Fitting a nanobody to a helical face of a NifU domain protein

A surface that mixes hydrocarbon side chains with charged ones poses a double problem. A binder must fit the nonpolar groups closely enough to exclude water, while leaving each nearby charge either solvated or suitably paired. The site considered here is such a surface, a mostly helical face of a bacterial NIF system FeS cluster assembly NifU N-terminal domain-containing protein, and the binder is a nanobody. All structures and binding effects described here are computed, not measured.

The target sequence is: MDLDPVTWFDEHFRNPRHAGSLPADDIDVGTGRVEDARSGDVTRLQVRIDKVSREILDARFKAYGCSFTIASASFITDLVIGRKMVSALAITLDEINEALSLPVTKRYCAELARDAMQLAVVDYETKQDAKAHVISEQNR

The starting nanobody is: EVQLVESGGGLVQAGGSLRLSCVASGIDVSRGFMAWYRQPPGNERDWVATIVREDVDYADSVKGRFTVSRDNAKNTLYLQMNSLEPEDTATYYCWDILNRIWGQGTLVTVSS

Computed backbone of the complex, before any changes:
């Protein structure tokens, strides 16, 4: 009798990928943090983006909550490494929900992961604008 | 306050072309994180394209047929749709990622 196949949910929950942190103060690192007010679940994503290629070189997460919150964060970090940042912004909730077979009551976990990823990219781009402004003021 | 207003939808025959506009206020389109989505009748919203700075990515179903562009002087995002198919029938929405604001949508109907 064969055991049931491991689902992508089981894989990402039992063996979270890219757990940890990147140095938040690095100019090429963006950080996004989202909390679900009802559950108190928290997802924090960080991405390192190459300035020239605009590809995500590394991604890390910390998540506090149920197994579905952890699995969603693990899945999206694994999915985005190697992509252009513009492509990472296009990841849909359906992609996460379907890959992880999330129960309807837990689909908010995919939303936390997607939103945290978007905020991380936004934080990265904001840092690039702030750096350019600081350099311009110094050269005056 | 950020506002997005789509226009340019209508009835077009299969194989035709249409250009949608998204006029923005309260944000600078040239520096925006923006996307086009569409909602076919009775279905959920589907991603069409995303633009960040000069980078653009397209859904596979529209690659080679749809093109995103900007007119910075008019603070407007465009979606040029060529070689339209009946499956492209949907309400098309402009989306501002940073502010999480949708436009009101513009209906595109592609007849056979």
């Amino acid at each position: 009798m064969d055991l049931d196949p491991v689902t992508w949910f089981d894989e990402h929950f039992r063996n979270p990928r890219h757990a940890g942190s990147l140095p938040a103060d690095d100019i090429d690192v963006g950080t996004g943090r989202v909390e679900d007010a009802r559950s108190g679940d928290v997802t924090r994503l960080q991405v390192r983006i190459d300035k020239v290629s605009r590809e995500i070189l590394d991604a890390r997460f910390k998540a506090y909550g149920c197994s579905f919150t952890i699995a969603s964060a693990s899945f999206i970090t694994d999915l985005v490494i190697g992509r252009k940042m513009v492509s990472a912004l296009a990841i849909t909730l359906d992609e996460i929900n379907e890959a992880l077979s999330l129960p309807v009551t837990k689909r908010y976990c995919a939303e936390l992961a997607r939103d945290a990823m978007q905020l991380a990219v936004v934080d990265y781009e904001t840092k690039q604008d702030a750096k350019a402004h600081v350099i311009s003021e110094q050269n005056r | 306050e950020v506002q997005l207003v789509e226009s340019g939808g209508g009835l077009v025959q299969a194989g035709g072309s249409l250009r949608l506009s998204c006029v923005a206020s309260g944000i600078d389109v040239s520096r925006g994180f923006m996307a086009w989505y569409r909602q076919p009748p009775g279905n959920e919203r589907d991603w069409v394209a995303t633009i960040v700075r000069e980078d653009v990515d397209y859904a596979d179903s529209v690659k080679g047929r749809f093109t995103v562009s900007r007119d910075n002087a008019k603070n407007t995002l465009y979606l040029q749709m060529n070689s339209l198919e009946p499956e492209d029938t949907a309400t098309y929405y402009c989306w501002d990622i940073l502010n999480r604001i949708w436009g009101q949508g513009t209906l595109v109907t592609v007849s056979s």

Residues are numbered sequentially along each chain, not by an antibody scheme. Each mutant is made from, and compared with, the best design so far, called the parent.

Combining Phe33 to Tyr, Val56 to Pro and Asp57 to Glu in the binder is predicted to weaken binding. In CDR1, Tyr33 rests against the target's Val122 and Glu125, as phenylalanine does. In CDR2, Pro56 gives up a marginal contact with target Val86, and Glu57 still reaches that valine but loses aspartate's hydrogen bond to target Ser87. The salt bridge from binder Arg31 to target Asp129 also goes. The cost cannot be assigned to any one mutation.

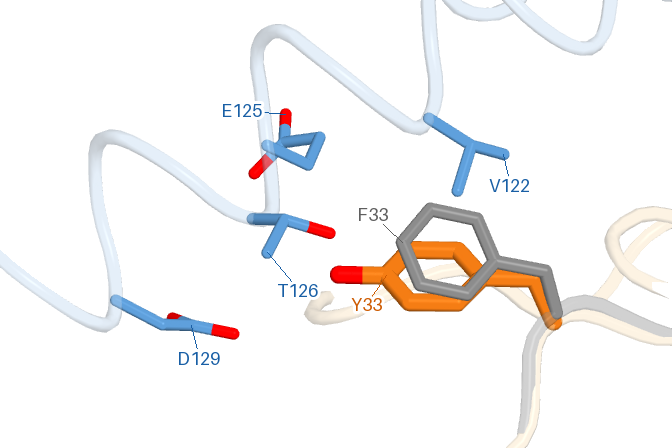
Phe33 to Tyr, with the old side chain in gray, the new one in orange, and target Val122, Glu125, Thr126 and Asp129 in blue. Each close-up shows one of several predicted models, with close polar atoms joined by dashes; the text goes by what most predictions agree on, which may be fewer bonds.

For Val52 to Tyr, the model expects binding to fall sharply. The parent's valine, in CDR2, sits against target Met85, whereas the mutant cannot be placed reliably on the target. A plausible reading is that a space suited to a small branched side chain cannot take a phenol ring.

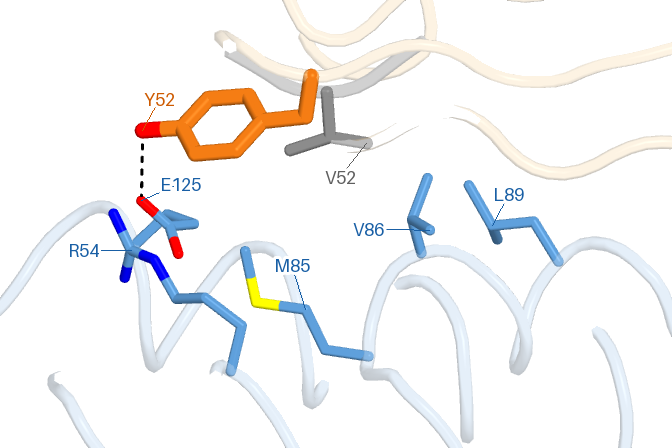
Val52 to Tyr, with target Arg54, Met85, Val86, Leu89 and Glu125.

Carrying Phe33 to Tyr alone, the binder is predicted to bind less well than the parent. Tyrosine keeps the contacts with target Val122 and Glu125 and adds Leu89, but binder Val52 parts from target Met85, and binder Ile97 from target Leu89. The added hydroxyl may push the surfaces out of register, so a new contact at the mutated position need not mean a better interface.

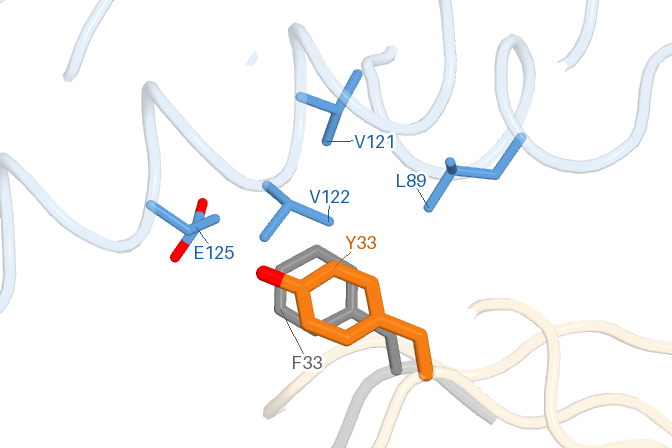
Phe33 to Tyr, with target Leu89, Val121, Val122 and Glu125.

Relative to the parent, Met34 to Leu seems to favor complex formation in the model. Neither side chain at this CDR1 position makes a lasting contact with the target, and the contacts do not explain the gain. This residue usually points into a nanobody's core, so leucine may act through the seating of the loop. Leu34 is carried forward.

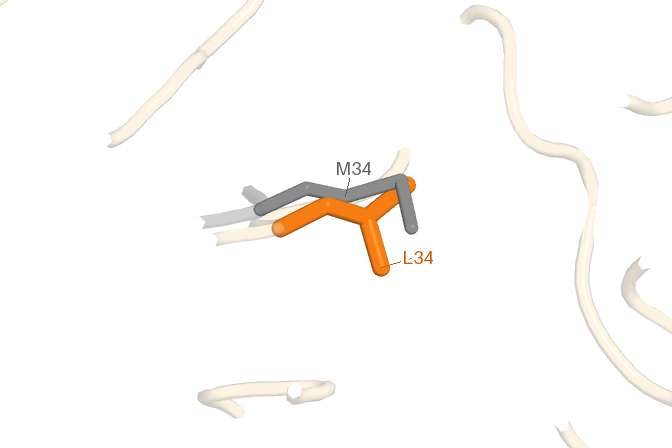
Met34 to Leu, with no target residue near enough to be drawn.

Arg100 to Tyr is computed to be strongly unfavorable for binding. In the parent, this CDR3 arginine forms a salt bridge with target Asp115 and a hydrogen bond with target Gln118, despite lying near the like charge of target Arg114. The mutant has no dependable bound arrangement. Removing the positive charge should relieve that repulsion, but the lost pairing apparently matters much more.

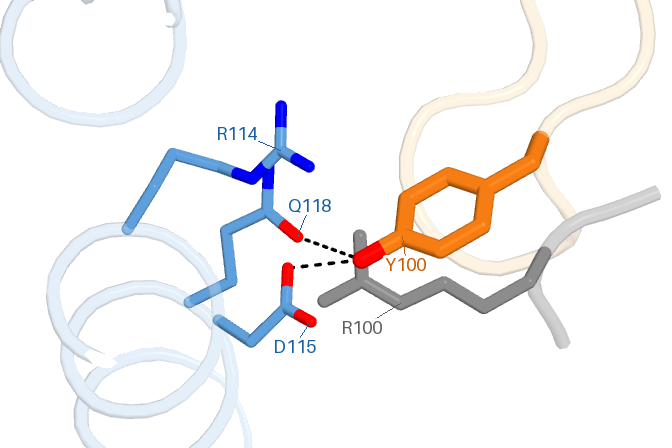
Arg100 to Tyr, with target Arg114, Asp115 and Gln118.

All told, the mutant with Asp55 to His, Val56 to Thr and Arg100 to Lys is predicted to bind far more weakly. The parent's Asp55 pairs with target Arg54 and lies against target Val86, which binder Val56 only grazes. Histidine removes the negative charge, while lysine at 100 keeps a positive one but lacks arginine's broad array of hydrogen bond donors. Either could hurt, but the mutant's placement is uncertain and the effects cannot be separated.

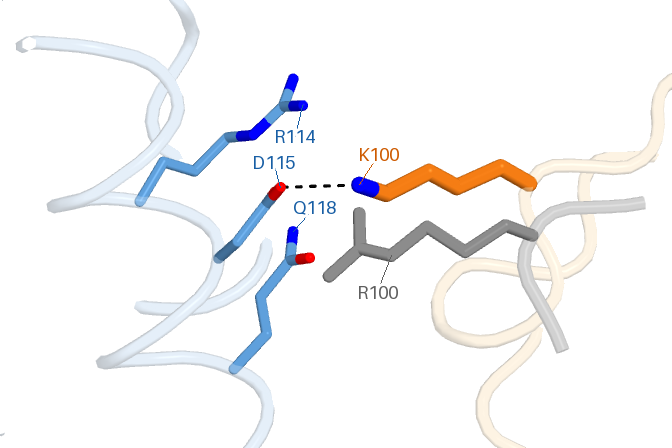
Arg100 to Lys, with target Arg114, Asp115 and Gln118.

Changing Thr50 to Arg in the binder's CDR2 greatly weakens modelled binding. Threonine fits against target Val86, and with arginine no convincing complex emerges. A long, charged side chain probably finds too little room here, and would pay heavily for shedding its water against a nonpolar surface.

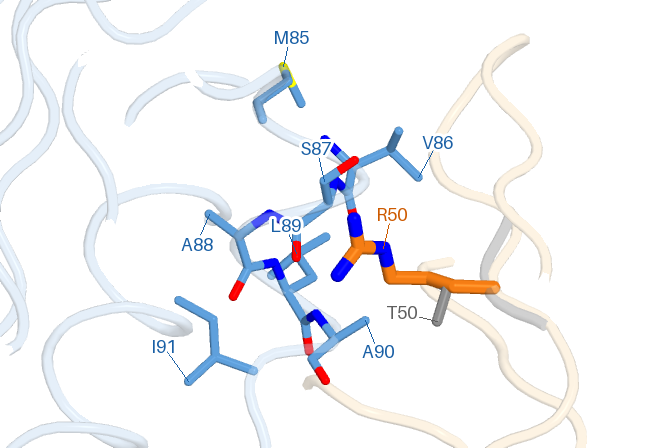
Thr50 to Arg, overlaid on the parent's pose, with the target stretch from Met85 to Ile91.

For Leu98 to Lys, the model expects binding to rise. Both residues at this CDR3 position lean on target Val122, so the contacts alone do not account for the improvement. Lysine's methylene chain can stand in for a hydrophobic residue, and its charged tip may suit a helix that carries several acidic groups, although no new salt bridge appears. Lys98 joins the parent.

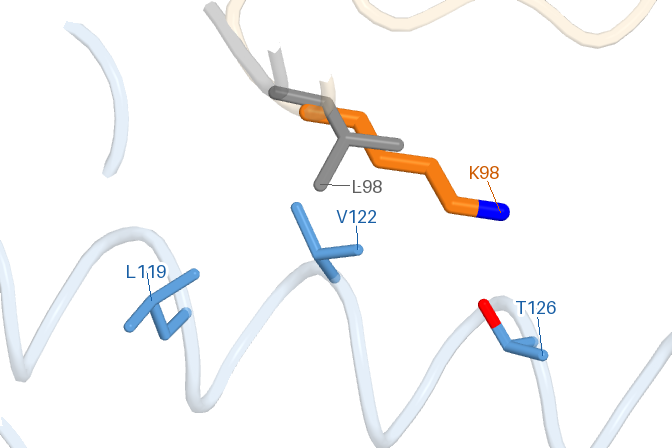
Leu98 to Lys, with target Leu119, Val122 and Thr126.

With Arg100 to Trp, the binder is severely impaired in predicted binding. Tryptophan lies against target Asp115, but the salt bridge to that residue and the hydrogen bond to target Gln118 are gone. Elsewhere, binder Phe33 gains target Leu89 and binder Thr50 loses target Val86. Together with the tyrosine result, this suggests that covering a carboxylate with a ring is no substitute for pairing with it.

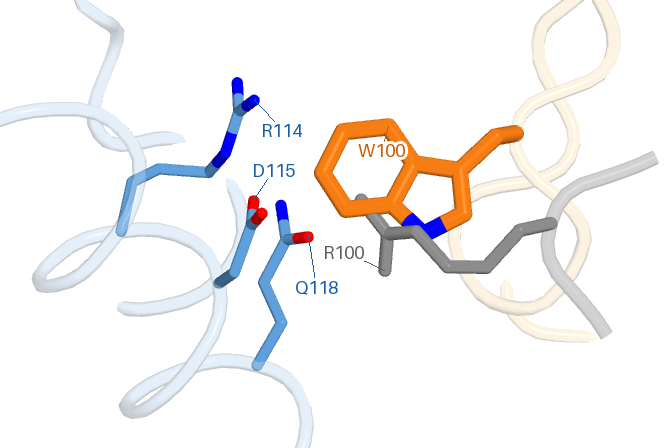
Arg100 to Trp, with target Arg114, Asp115 and Gln118.

Relative to the parent, Arg53 to Lys seems to leave modelled complex formation about the same. In CDR2, lysine reproduces arginine's salt bridges to target Glu125 and Asp129, and likewise sits near target Arg54. Either positive group appears able to serve this acidic pair. The parent keeps its arginine.

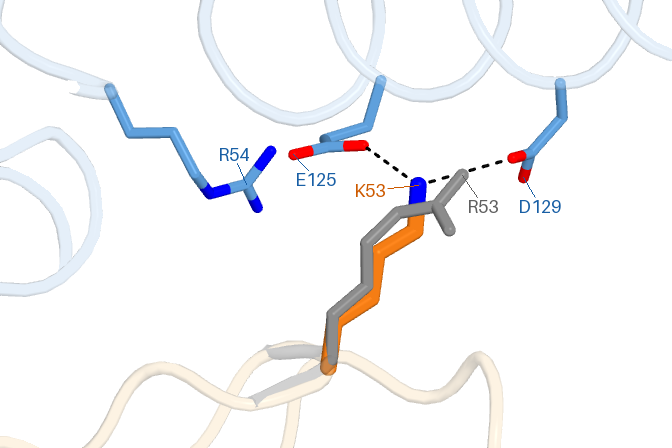
Arg53 to Lys, with target Arg54, Glu125 and Asp129.

The combination of Arg31 to Leu, Arg53 to Ser and Lys98 to Ser is predicted to be very unfavorable. Position 31 only brushes target Asp129 in both parent and mutant, and Ser98 still meets target Val122. The clearest change is at Ser53, which loses the salt bridges to target Glu125 and Asp129. That is a likely cause, though every one of these mutations removes positive charge near an acidic helix, and each may contribute.

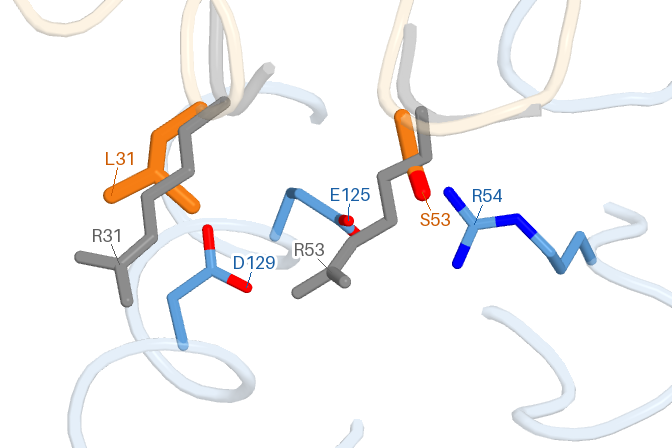
Arg53 to Ser and Arg31 to Leu, with target Arg54, Glu125 and Asp129.

Overall, the Phe33 to Trp mutant is expected to bind far more weakly. Phenylalanine fits against target Val122 and Glu125, but with tryptophan the model settles on no trustworthy pose. Since tyrosine is harmful and the larger indole more so, limited space is a reasonable inference.

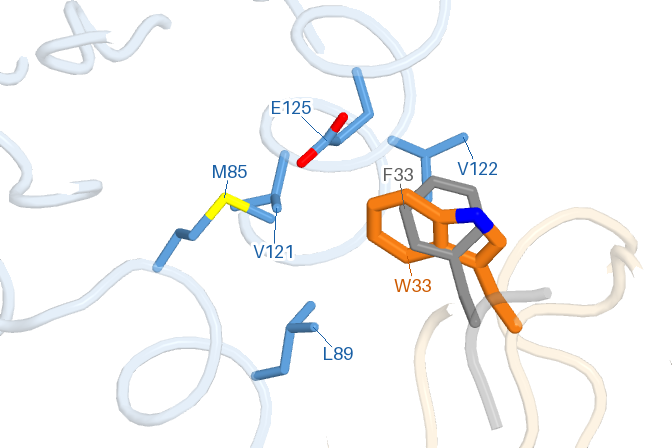
Phe33 to Trp, with target Met85, Leu89, Val121, Val122 and Glu125.

Changing Phe33 to Leu in the binder strengthens predicted binding. Leucine holds on to target Val122 and Glu125 and also reaches Leu89. Binder Val52 now nestles against target Met85, Val86 and Leu89, and the charge of binder Arg53 no longer sits close to that of target Arg54. A smaller, still hydrophobic side chain may let the neighboring loop settle onto the target. Leu33 is carried forward.

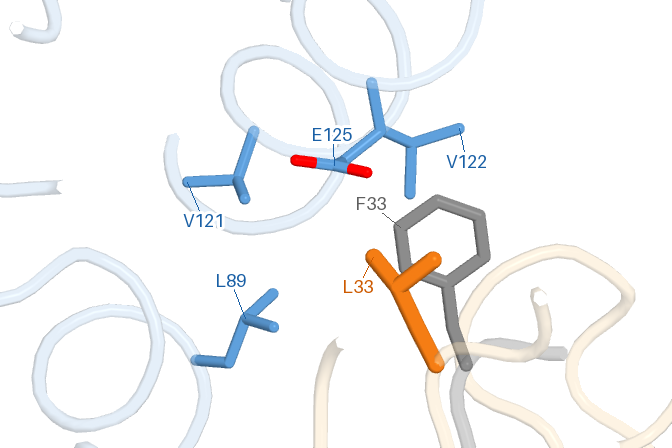
Phe33 to Leu, with target Leu89, Val121, Val122 and Glu125.

For Arg31 to Ser, Asp55 to Ser and Asp57 to Gly together, the model expects binding to fall steeply. In the current parent, Arg31 pairs with target Asp129, Asp55 pairs with target Arg54 and Lys84, and Asp57 hydrogen bonds to target Ser87. The mutant cannot be positioned with confidence. Stripping these polar groups at once probably removes much of what orients the nanobody, though their separate shares are unknown.

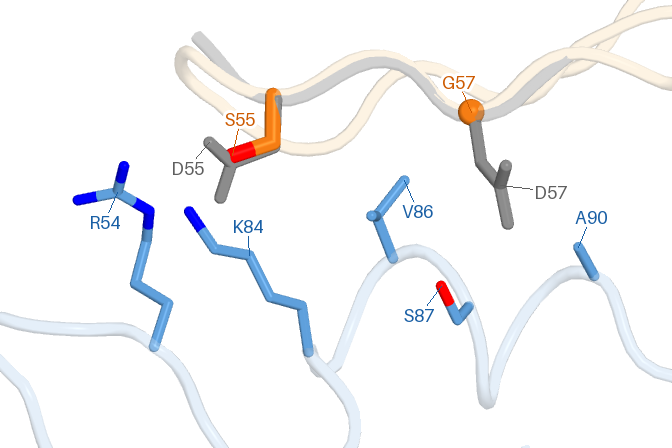
Asp55 to Ser and Asp57 to Gly, overlaid on the parent's pose, with target Arg54, Lys84, Val86, Ser87 and Ala90.

Carrying Asp57 to Phe, the binder is computed to bind much less well than the parent. Phenylalanine still touches target Val86, but it cannot accept the hydrogen bond from target Ser87. A nearby valine can make a position look hydrophobic when its polar partner may be the more important one.

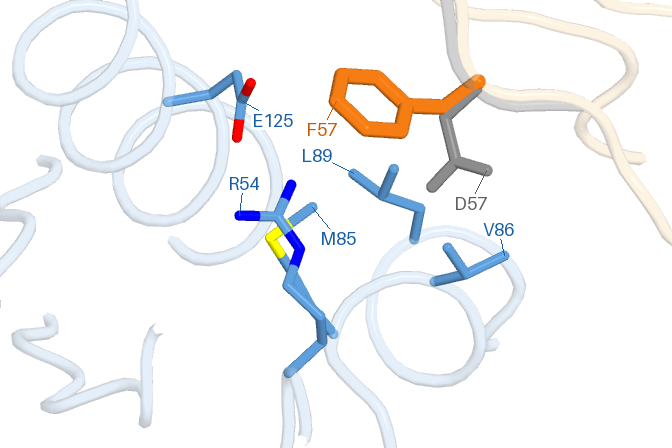
Asp57 to Phe, with the parent overlaid on the new pose, and target Arg54, Met85, Val86, Leu89 and Glu125.

Relative to the parent, the set of Leu33 to Tyr, Asp57 to His and Ile97 to Asn seems to strongly disfavor the modelled complex. No reliable structure is available to show the new contacts. The mutations return a ring to position 33, replace the partner of target Ser87, and put a polar amide where the CDR3 isoleucine meets target Leu89 and Gln118. Any of them could contribute.

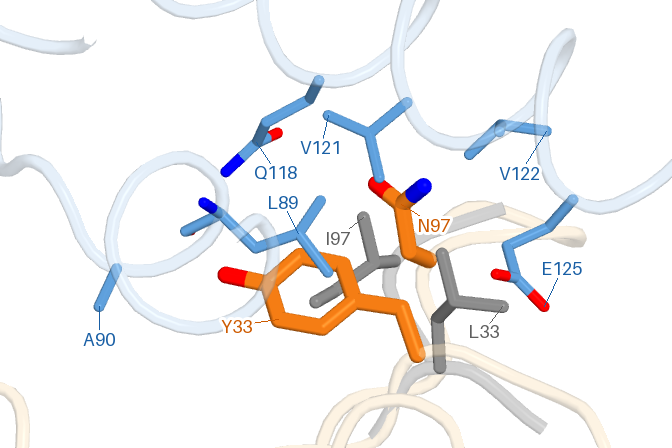
Leu33 to Tyr and Ile97 to Asn, overlaid on the parent's pose, with target Leu89, Ala90, Gln118, Val121, Val122 and Glu125.

The combination of Arg53 to Lys, Val56 to Thr and Ile97 to Phe is predicted to be favorable for binding. Lys53 bridges to both Glu125 and Asp129 of the target, where this parent's arginine pairs only with Glu125, though it brings its charge near target Arg54. Thr56 skims target Val86 as valine does, and Phe97 takes over isoleucine's contacts with target Leu89 and Gln118. Binder Val52 loses its hold on target Met85, Val86 and Leu89. The added salt bridge or the broader ring may outweigh that loss, but Lys53 alone is neutral in an earlier parent, and no single mutation can be credited. All three are kept.

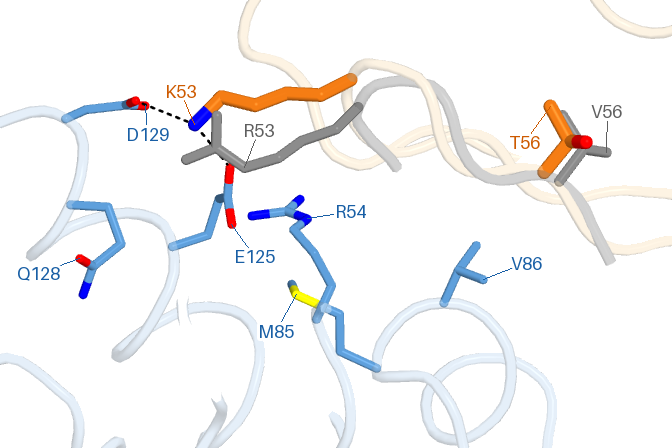
Arg53 to Lys and Val56 to Thr, with target Arg54, Met85, Val86, Glu125, Gln128 and Asp129.

All told, the Leu33 to Phe mutant is predicted to bind more weakly. The restored ring touches target Val122 and Glu125 but not Leu89, and binder Thr50 also loses that target leucine. The preference for the smaller side chain thus holds in a second background, and Leu33 stays.

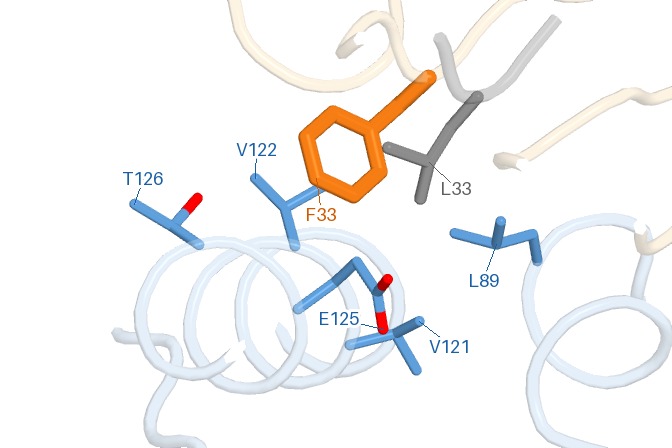
Leu33 to Phe, with target Leu89, Val121, Val122, Glu125 and Thr126.

The best design overall carries Phe33 to Leu, Met34 to Leu, Arg53 to Lys, Val56 to Thr, Ile97 to Phe and Leu98 to Lys. It is predicted to bind far better than the starting nanobody, and its interface is modelled with confidence.

Its sequence is: EVQLVESGGGLVQAGGSLRLSCVASGIDVSRGLLAWYRQPPGNERDWVATIVKEDTDYADSVKGRFTVSRDNAKNTLYLQMNSLEPEDTATYYCWDFKNRIWGQGTLVTVSS

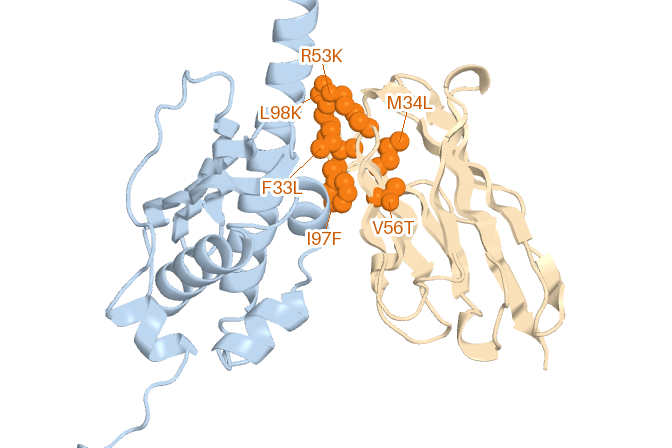
The whole final complex, with the target in pale blue, the binder in pale orange, and side chains that differ from the start as orange spheres.

Against this target, the predictions favor compact side chains over the nonpolar patch formed by its Val86, Leu89 and Val122. In the binder, that means leucine at 33, threonine at 50 and valine at 52. Position 97 accommodates a hydrophobic isoleucine or phenylalanine, and framework Trp47 covers target Ala90. Lysine at 98 and leucine at 34 also help, for reasons the contacts leave open.

Around that patch, the predictions favor matched polar partners. The binder's Arg31 and a lysine or arginine at 53 face the target's acidic Glu125 and Asp129 region, Arg100 engages target Asp115 and Gln118, Asp55 pairs with target Arg54, and Asp57 hydrogen bonds to target Ser87. Single mutations support the roles of 57 and 100, while the need for charge at 31, 53 and 55 is inferred from contacts and combined mutations. The changes to avoid, by these predictions, are aromatic rings at 33 or 52, a long charged residue at 50, and trading the polar interactions at 57 or 100 for aromatic bulk.